Side-Chain Substitutions in a Nanobody Against a VRR-NUC Domain Protein

The target is a VRR-NUC domain-containing protein from Nocardiaceae, and the sequence used may represent a single domain of it. The binder is a 115-residue nanobody (VHH), numbered sequentially rather than by an antibody scheme. All structures and binding effects described here are predicted by computation, not measured in a laboratory.

Target sequence: MTKANVENGVYRLIALHLRRKYPDVMFHFDLSGVHNPSRYSRGLYAELNGTRGWPDLHIAARSHPLFGSFIGLYIEIKADGTTIRKRDGSLVADPHIREQAEVIKRLNATGHYAAFGVGYQSCKQLIDAYLTGSAKEIVEF

Starting nanobody: QVQLQESGGGLVQAGGSLRLSCAVSGIIFLTYEMYWYRQAPGKQRELVAIIEPVGNTEYADSAKGRFTISRDNTKNTVYLQMDNLKPEDTAVYYCNANNYGTRYWGQGTQVTVSS

Modelled complex:
């Protein structure tokens, strides 16, 4: 199974989750950069979309107040097993991931919540926390 | 100005417990992963625990089952609960904030575990 096919499976599960649990929430998957079959379409896409590394998923909703004060959610979706950071916390050297990380940091700086989501469960957890404020910060002794 | 201030260190007997805190200001806390590191005299700094913004955690093998990292996003604070402490846990413990390679460090708090 290719990396793109695995990621598409994650997209489908996320879309199902959103439709079932959050039927009134607007969202958009940007697949244009992945599926542009013509030279003209690829050229136009590059002309119109100057920011490389734009996240795959946008949820056009304000965060729940208990989560924070954000005006939209962006998730760069990765297949299960994808490594974003090394064990020491530094970012992996992959230039595509580094481009995406820079976009994420810029989106965060402008009032959006943006993050990588590795696999369906990680993405689901973030979406649920963002929309319901249900993220748990466990203070244990 | 970005500030990370650790507290809660001290002297404790082996088998005891201690809770470290790290208060964070000057960043958008929810966008940062939070880390605890430690450094014993004469040794390299080593990872202890990581907590993601939405609560997922990772632990070094030496910490699993004894230490618990947590965060309170309403107070911009990360915690390390340390149980069943051993003399080998004696170190300066450092808080670290990391947003995809943008990192900030605290000054550290001393933990000393006596036999």
């Amino acid at each position: 199974m290719t990396k793109a096919n695995v990621e598409n499976g994650v997209y489908r599960l996320i879309a199902l989750h959103l439709r079932r649990k959050y039927p009134d929430v607007m969202f958009h998957f940007d697949l244009s950069g992945v599926h542009n079959p013509s030279r003209y379409s690829r050229g136009l896409y590059a002309e119109l979309n100057g920011t490389r590394g734009w996240p795959d998923l946008h949820i056009a909703a304000r965060s729940h107040p208990l989560f924070g004060s954000f005006i939209g959610l962006y998730i760069e979706i990765k297949a299960d097993g994808t490594t974003i950071r090394k064990r020491d916390g530094s970012l992996v050297a992959d230039p595509h991931i580094r481009e995406q990380a820079e976009v994420i940091k810029r989106l965060n700086a402008t009032g959006h919540y943006a993050a990588f989501g590795v696999g369906y469960q990680s993405c689901k957890q973030l979406i649920d926390a963002y929309l319901t404020g249900s993220a748990k910060e466990i203070v244990e002794f | 100005q970005v500030q990370l201030q650790e507290s809660g260190g001290g002297l404790v007997q082996a088998g005891g417990s201690l809770r470290l805190s790290c208060a964070v200001s000057g960043i958008i806390f929810l966008t940062y992963e939070m880390y605890w590191y430690r450094q014993a005299p004469g040794k390299q700094r080593e990872l202890v625990a990581i907590i993601e913004p939405v609560g997922n955690t990772e632990y070094a093998d030496s910490a699993k089952g004894r230490f618990t990292i947590s965060r309170d996003n309403t107070k911009n604070t990360v915690y390390l609960q340390m149980d069943n402490l051993k003399p080998e846990d004696t170190a300066v413990y450092y808080c670290n904030a990391n947003n995809y390679g943008t990192r900030y460090w605290g000054q550290g708090t001393q933990v000393t575990v006596s036999s």

The site on the target includes loop residues Phe67, Phe70, Ile84, Arg85 and Arg87 through Leu91, and strand residues Tyr113, Ala115 and Phe116. Helices contribute Ala101, Ile104, Lys105, Asn108, Gln125, Leu126 and Ala129. Each round modifies the baseline, the best design so far, and is judged against it.

1. The substitution G55T adds a side chain in CDR2, where the binder's Gly55 only grazes target Lys136. Predicted binding is essentially unchanged, and the baseline stands. Thr55 brushes target Gln125, while binder Glu52 gains a salt bridge to target Arg85 and binder Asn56 loses its hydrogen bond to Gln125. These changes may offset each other.

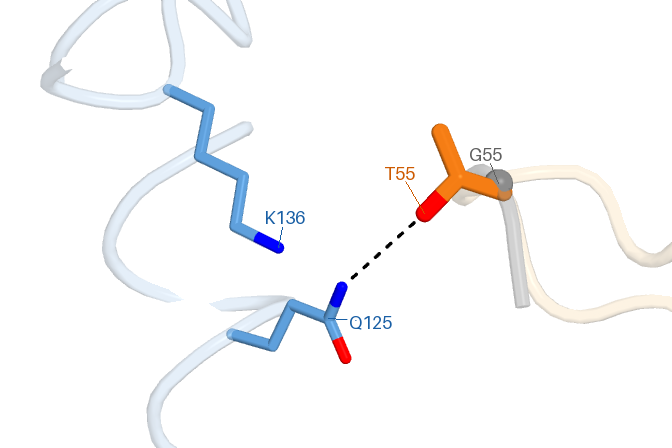
G55T beside target Gln125 and Lys136, with the old side chain gray, the new one orange and target residues blue. Only one of the repeated predictions is pictured each time, with dashes for its possible hydrogen bonds; the text counts only contacts that most of the models share.

2. Y100D replaces the binder's CDR3 Tyr100, which packs against target Ile84, Leu91, Ala101, Ile104 and Phe116. It also hydrogen-bonds to the Phe116 backbone and, through its own backbone, to target Lys105. The variant is expected to be a much weaker binder and is discarded. No reliable pose emerges, probably because a short, charged side chain cannot fill this hydrophobic pocket and is costly to bury.

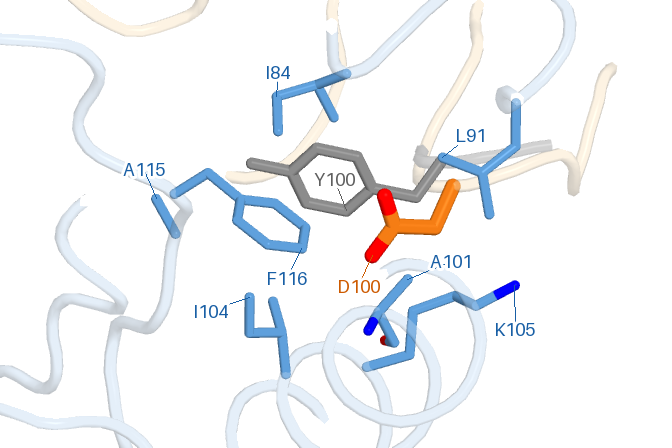
Y100D laid onto the earlier design's pose, among target residues including Ile84, Leu91, Ile104 and Phe116.

3. In CDR1, I28V removes one carbon from the binder's Ile28, which rests against target Phe70. The modelled interaction gets weaker, so isoleucine stays. Val28 still packs against Phe70, and the contacts do not explain the loss.

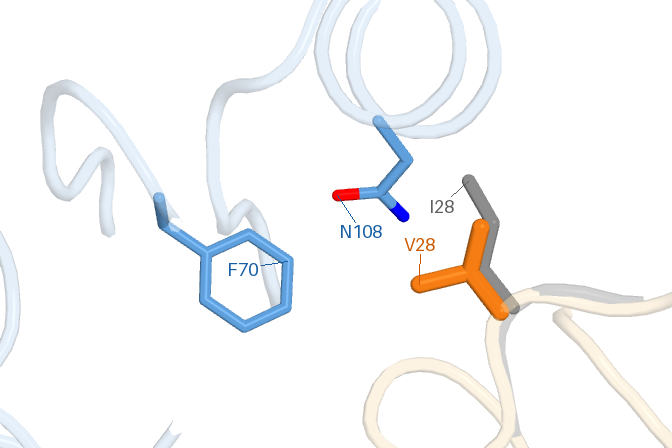
I28V with target Phe70 and Asn108.

4. N98Y and Y100W enlarge two CDR3 residues together. The binder's Asn98 hydrogen-bonds to the backbone of target Gly89, and Tyr100 occupies the pocket between target Ile84, Ile104 and Phe116. Predicted binding is far weaker, and neither substitution is kept. The complex cannot be modelled with confidence. The added bulk may crowd the loop, but the effect cannot be assigned to either residue alone.

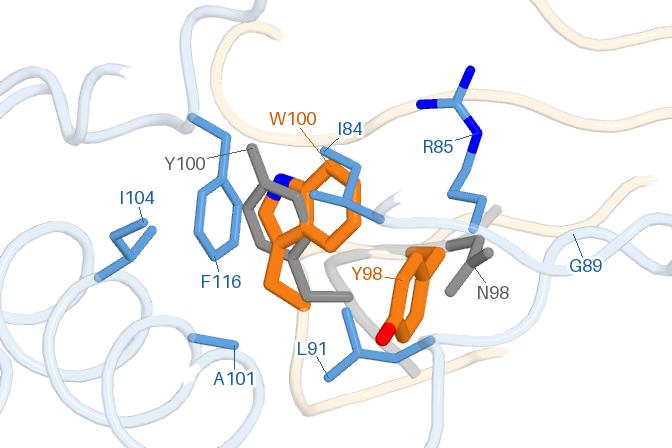
N98Y and Y100W with target residues including Ile84, Gly89, Leu91 and Phe116.

5. E33K reverses the charge of the binder's CDR1 Glu33, which lies against target Arg85 and forms a salt bridge with it. The modelled interaction gets much weaker, and glutamate is retained. The variant has no dependable pose. Lysine would remove the salt bridge and put a positive charge beside the arginine, a likely source of repulsion.

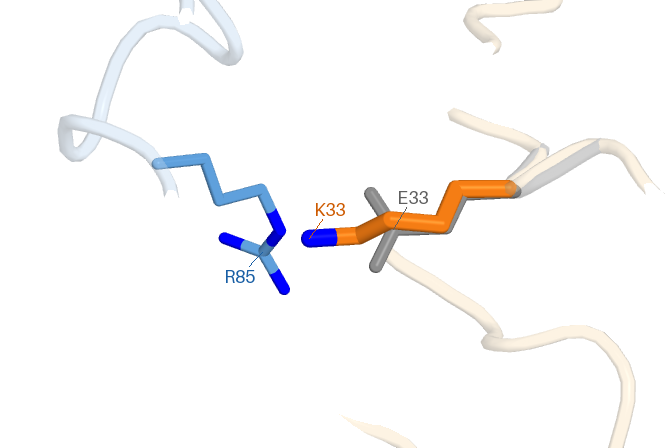
E33K laid onto the earlier design's pose, next to target Arg85.

6. This round pairs N56Y with Y100W. The binder's Asn56, in CDR2, hydrogen-bonds to target Gln125, while Tyr100 sits in its pocket against target Phe116. The pair is expected to make a far weaker binder and is dropped, with no trustworthy pose to inspect. Suspicion falls on Trp100, which is shared with round 4, although neither round isolates it.

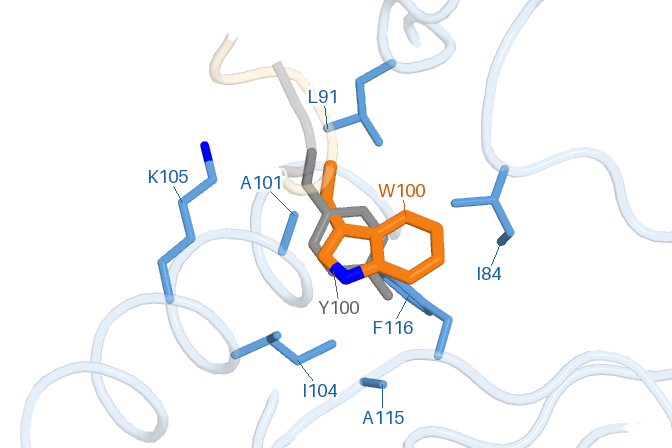
Y100W with target residues including Ile84, Leu91, Ile104 and Phe116.

7. T31I and T102E alter CDR1 and CDR3, where the binder's Thr31 packs against target Asn108 and Tyr113 and its Thr102 hydrogen-bonds to target Lys105. Predicted binding is stronger, and both substitutions enter the baseline. Ile31 keeps the same partners, Glu102 scarcely reaches Lys105, and binder Leu30 gains packing against Tyr113. Better hydrophobic coverage of that ring is a plausible cause, but this round cannot divide the credit.

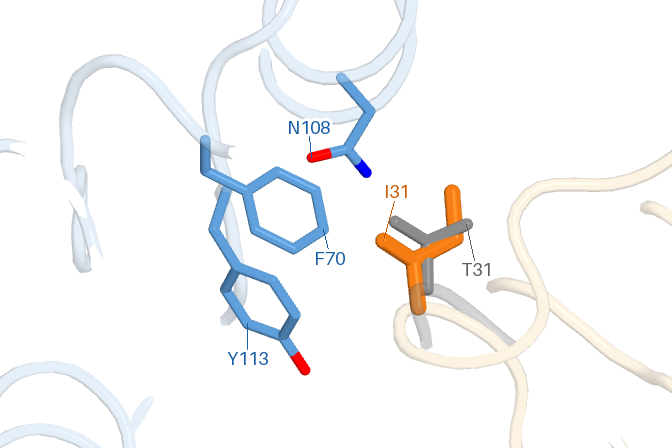
T31I with target Phe70, Asn108 and Tyr113.

8. E33D shortens the binder's acidic partner for target Arg85, while Y100M replaces the ring that contacts target Ile84, Leu91, Ala101, Ile104 and Phe116. The modelled interaction gets far weaker, leaving the baseline as it is. Asp33 keeps the salt bridge but no longer packs against Arg85. Met100 loses Ile84 and the hydrogen bond to the Phe116 backbone, and binder Leu30 loses its packing on target Tyr113. Either substitution could be responsible.

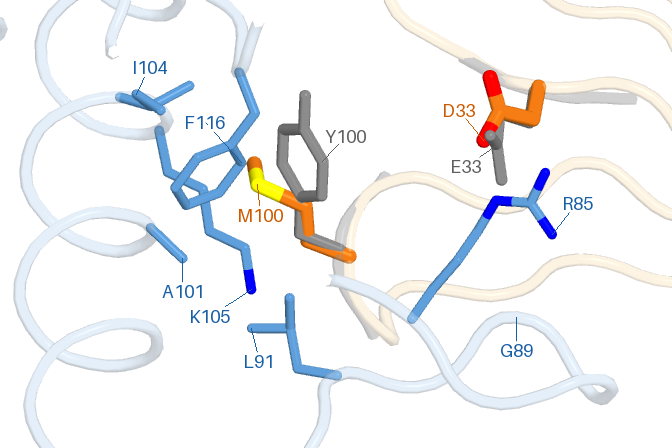
E33D and Y100M with target residues including Arg85, Leu91, Ile104 and Phe116.

9. V54L lengthens the binder's CDR2 Val54, which packs against target Gln125 and Leu126 and uses its backbone to hydrogen-bond with Gln125 and the backbone of target Lys136. The variant is expected to be a stronger binder and becomes the baseline. Leu54 gives up those hydrogen bonds but extends its packing to target Ala129. Fuller nonpolar contact with this helix appears to outweigh the lost bonds.

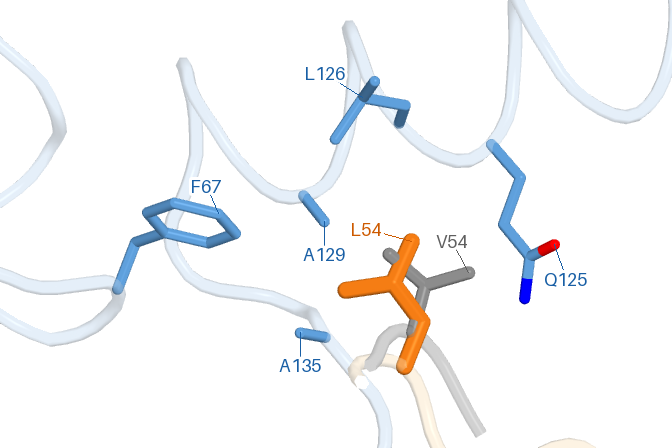
V54L with target residues including Gln125, Leu126 and Ala129.

10. Y100M is now made alone, at a binder tyrosine whose pocket contacts also include target Ala115. Predicted binding is much weaker, so Tyr100 remains. Methionine touches target Leu91, Ala101, Ile104, Lys105 and Phe116, but misses Ile84 and Ala115 and cannot replace the hydrogen bond to the Phe116 backbone. Hydrophobicity alone seems insufficient here. This substitution could also account for round 8, which leaves the effect of Asp33 unresolved.

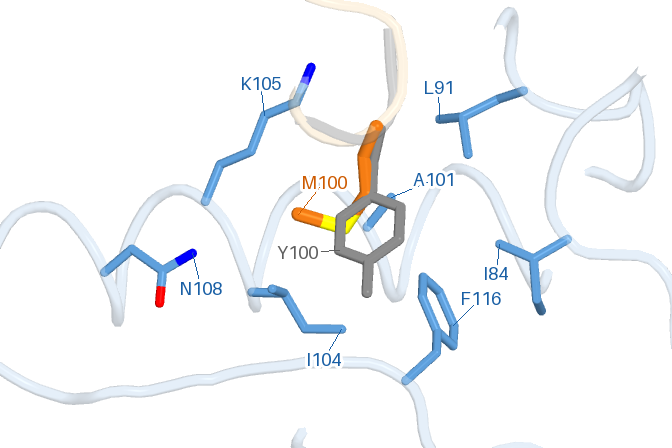
Y100M with target residues including Ile84, Leu91, Ile104 and Phe116.

11. L54Y introduces an aromatic ring where the binder's Leu54 meets target Gln125, Leu126 and Ala129. A far weaker binder is expected, and leucine is kept. The variant cannot be placed confidently on the target. The ring may be too large and rigid for a space that accepts valine or leucine.

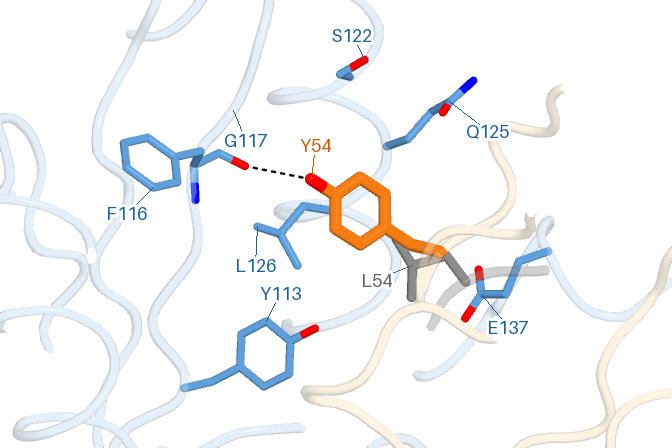
L54Y with target residues including Tyr113, Gln125 and Leu126.

12. N99Q extends the binder's CDR3 Asn99, which in this baseline makes only glancing contact with target Lys105 and Asn108. The modelled interaction stays about as strong, and the substitution is not adopted. Gln99 packs against Lys105 and hydrogen-bonds to Asn108, but binder Tyr100 loses contact with target Ala115. A gain at the rim may be cancelled by a poorer fit in the pocket.

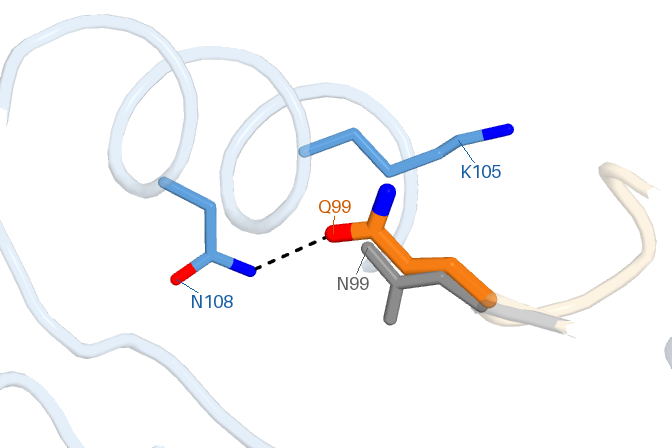
N99Q with target Lys105 and Asn108.

13. R103K exchanges one basic residue for another in CDR3, where the binder's Arg103 hydrogen-bonds to the backbone of target Asp88. Predicted binding hardly moves, and arginine stays. Lys103 makes the same bond, and binder Asn98 gains packing against target Gly89. Either side chain appears to be an adequate donor to this loop.

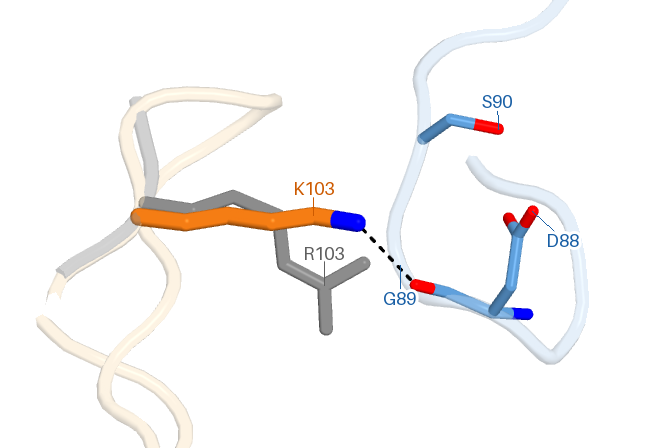
R103K with target Asp88, Gly89 and Ser90.

14. L30R places a charged residue in CDR1, where the binder's Leu30 packs against target Phe67, Phe70 and Tyr113 and hydrogen-bonds to Tyr113 through its backbone. The modelled interaction gets stronger, and Arg30 joins the baseline. It retains the packing against these rings and trades the Tyr113 bond for one to the Phe67 backbone, while binder Leu54 shifts contact from target Ala129 to Phe67. Arginine probably suits the patch because its long side chain can lie along aromatic surfaces while its tip donates a hydrogen bond.

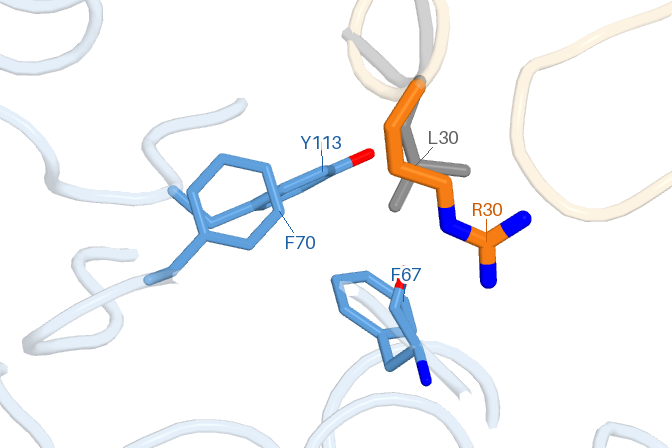
L30R with target Phe67, Phe70 and Tyr113.

15. E102T restores the original residue where the binder's Glu102 lies just within reach of target Lys105. The variant is expected to bind about equally well, so the baseline keeps glutamate. Thr102 recovers its hydrogen bond to Lys105 without evident benefit. This suggests that Ile31 supplied the gain in round 7, although the surrounding design has since changed.

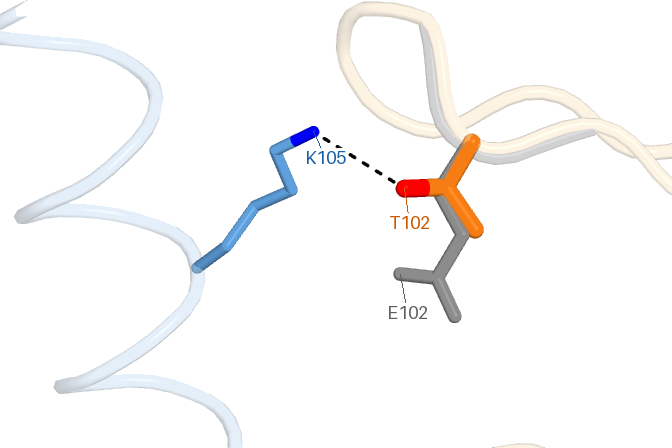
E102T with target Lys105.

16. L54Q substitutes a polar side chain for the binder's Leu54, now packed against target Phe67, Gln125 and Leu126. Predicted binding is weaker, and Leu54 is retained. Gln54 hydrogen-bonds to target Tyr113 and, through its backbone, to Gln125, and it keeps its packing except against Phe67. As in round 9, nonpolar contact seems to be worth more here than additional hydrogen bonds.

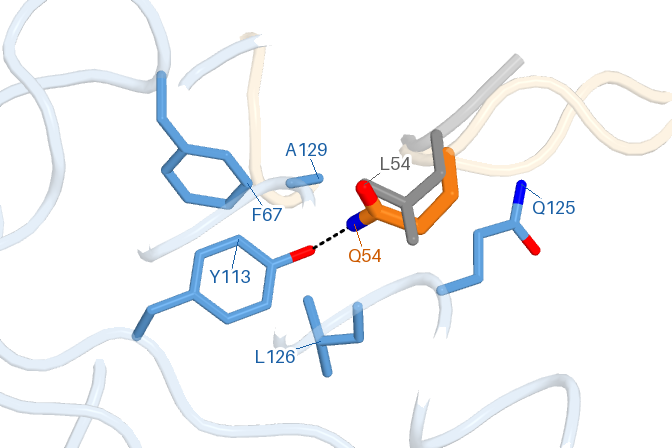
L54Q with target residues including Phe67, Tyr113, Gln125 and Leu126.

17. Y100W, made on its own, enlarges the binder's ring in the pocket formed by target Ile84, Leu91, Ala101, Ile104, Ala115 and Phe116. The variant is expected to be a weaker binder and is set aside. Trp100 touches only Ile84, Ala115 and Phe116 and loses the hydrogen bonds to target Lys105 and the Phe116 backbone, although binder Asn98 gains packing against target Gly89. The indole apparently cannot seat as tyrosine does. The predicted loss is milder than in rounds 4 and 6, implicating either the accompanying substitutions or the earlier baseline.

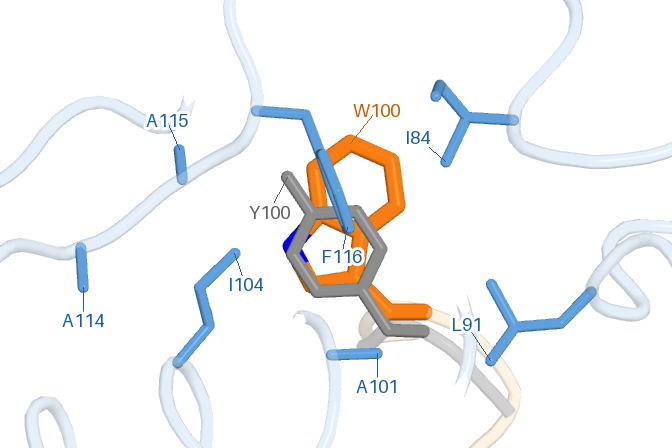
Y100W with target residues including Ile84, Leu91, Ile104, Ala115 and Phe116.

18. I28T and N99Q are combined, replacing the binder's Ile28, which rests on target Phe70, and its Asn99, which skims target Lys105 and Asn108. The modelled interaction is about the same, and neither is carried forward. Thr28 still contacts Phe70, while Gln99 repeats its round 12 contacts, again with binder Tyr100 losing target Ala115. Since threonine is tolerated here, smaller size alone is an unconvincing explanation for the valine result in round 3.

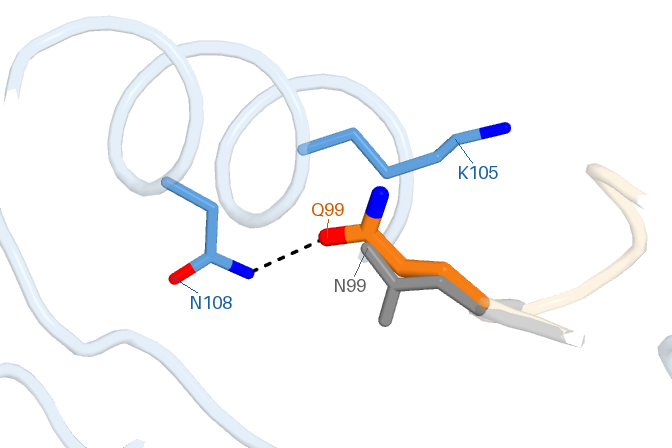
N99Q with target Lys105 and Asn108.

The best design overall is the baseline established in round 14, carrying L30R, T31I, V54L and T102E. Its interface is modelled with confidence, and its predicted binding is much stronger than that of the starting nanobody.

Final nanobody: QVQLQESGGGLVQAGGSLRLSCAVSGIIFRIYEMYWYRQAPGKQRELVAIIEPLGNTEYADSAKGRFTISRDNTKNTVYLQMDNLKPEDTAVYYCNANNYGERYWGQGTQVTVSS

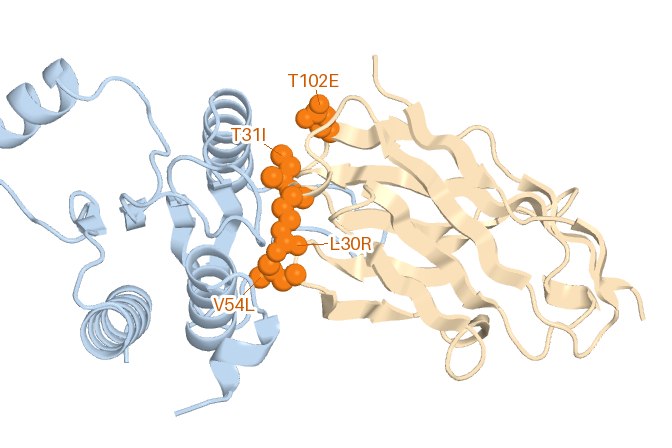
The whole final complex, with the target pale blue, the binder pale orange and side chains that differ from the start shown as orange spheres.

The predictions favor tyrosine at binder position 100, where a ring fills the target's hydrophobic pocket and a hydroxyl can bond to the Phe116 backbone. They also favor an acidic residue at binder position 33. In the final model, Glu33, Glu52 and Glu58 surround target Arg85, while binder Tyr37, Asn98 and Arg103 hydrogen-bond to the backbone of target Asp88 and Gly89.

The predicted gains lie around target Phe67, Phe70 and Tyr113 and the nearby helix bearing Gln125 and Leu126. This surface favors a long side chain with a hydrogen-bonding tip at binder position 30 (arginine), a medium aliphatic one at 54 (leucine) and probably a branched hydrophobic one at 31 (isoleucine). Binder positions 55, 99, 102 and 103 tolerate the alternatives tried, with little predicted benefit.

The predictions argue against aspartate, methionine or tryptophan at binder position 100, lysine at 33, tyrosine or glutamine at 54 and, for unclear reasons, valine at 28. More generally, they disfavor extra hydrogen bonds obtained at the expense of close nonpolar packing.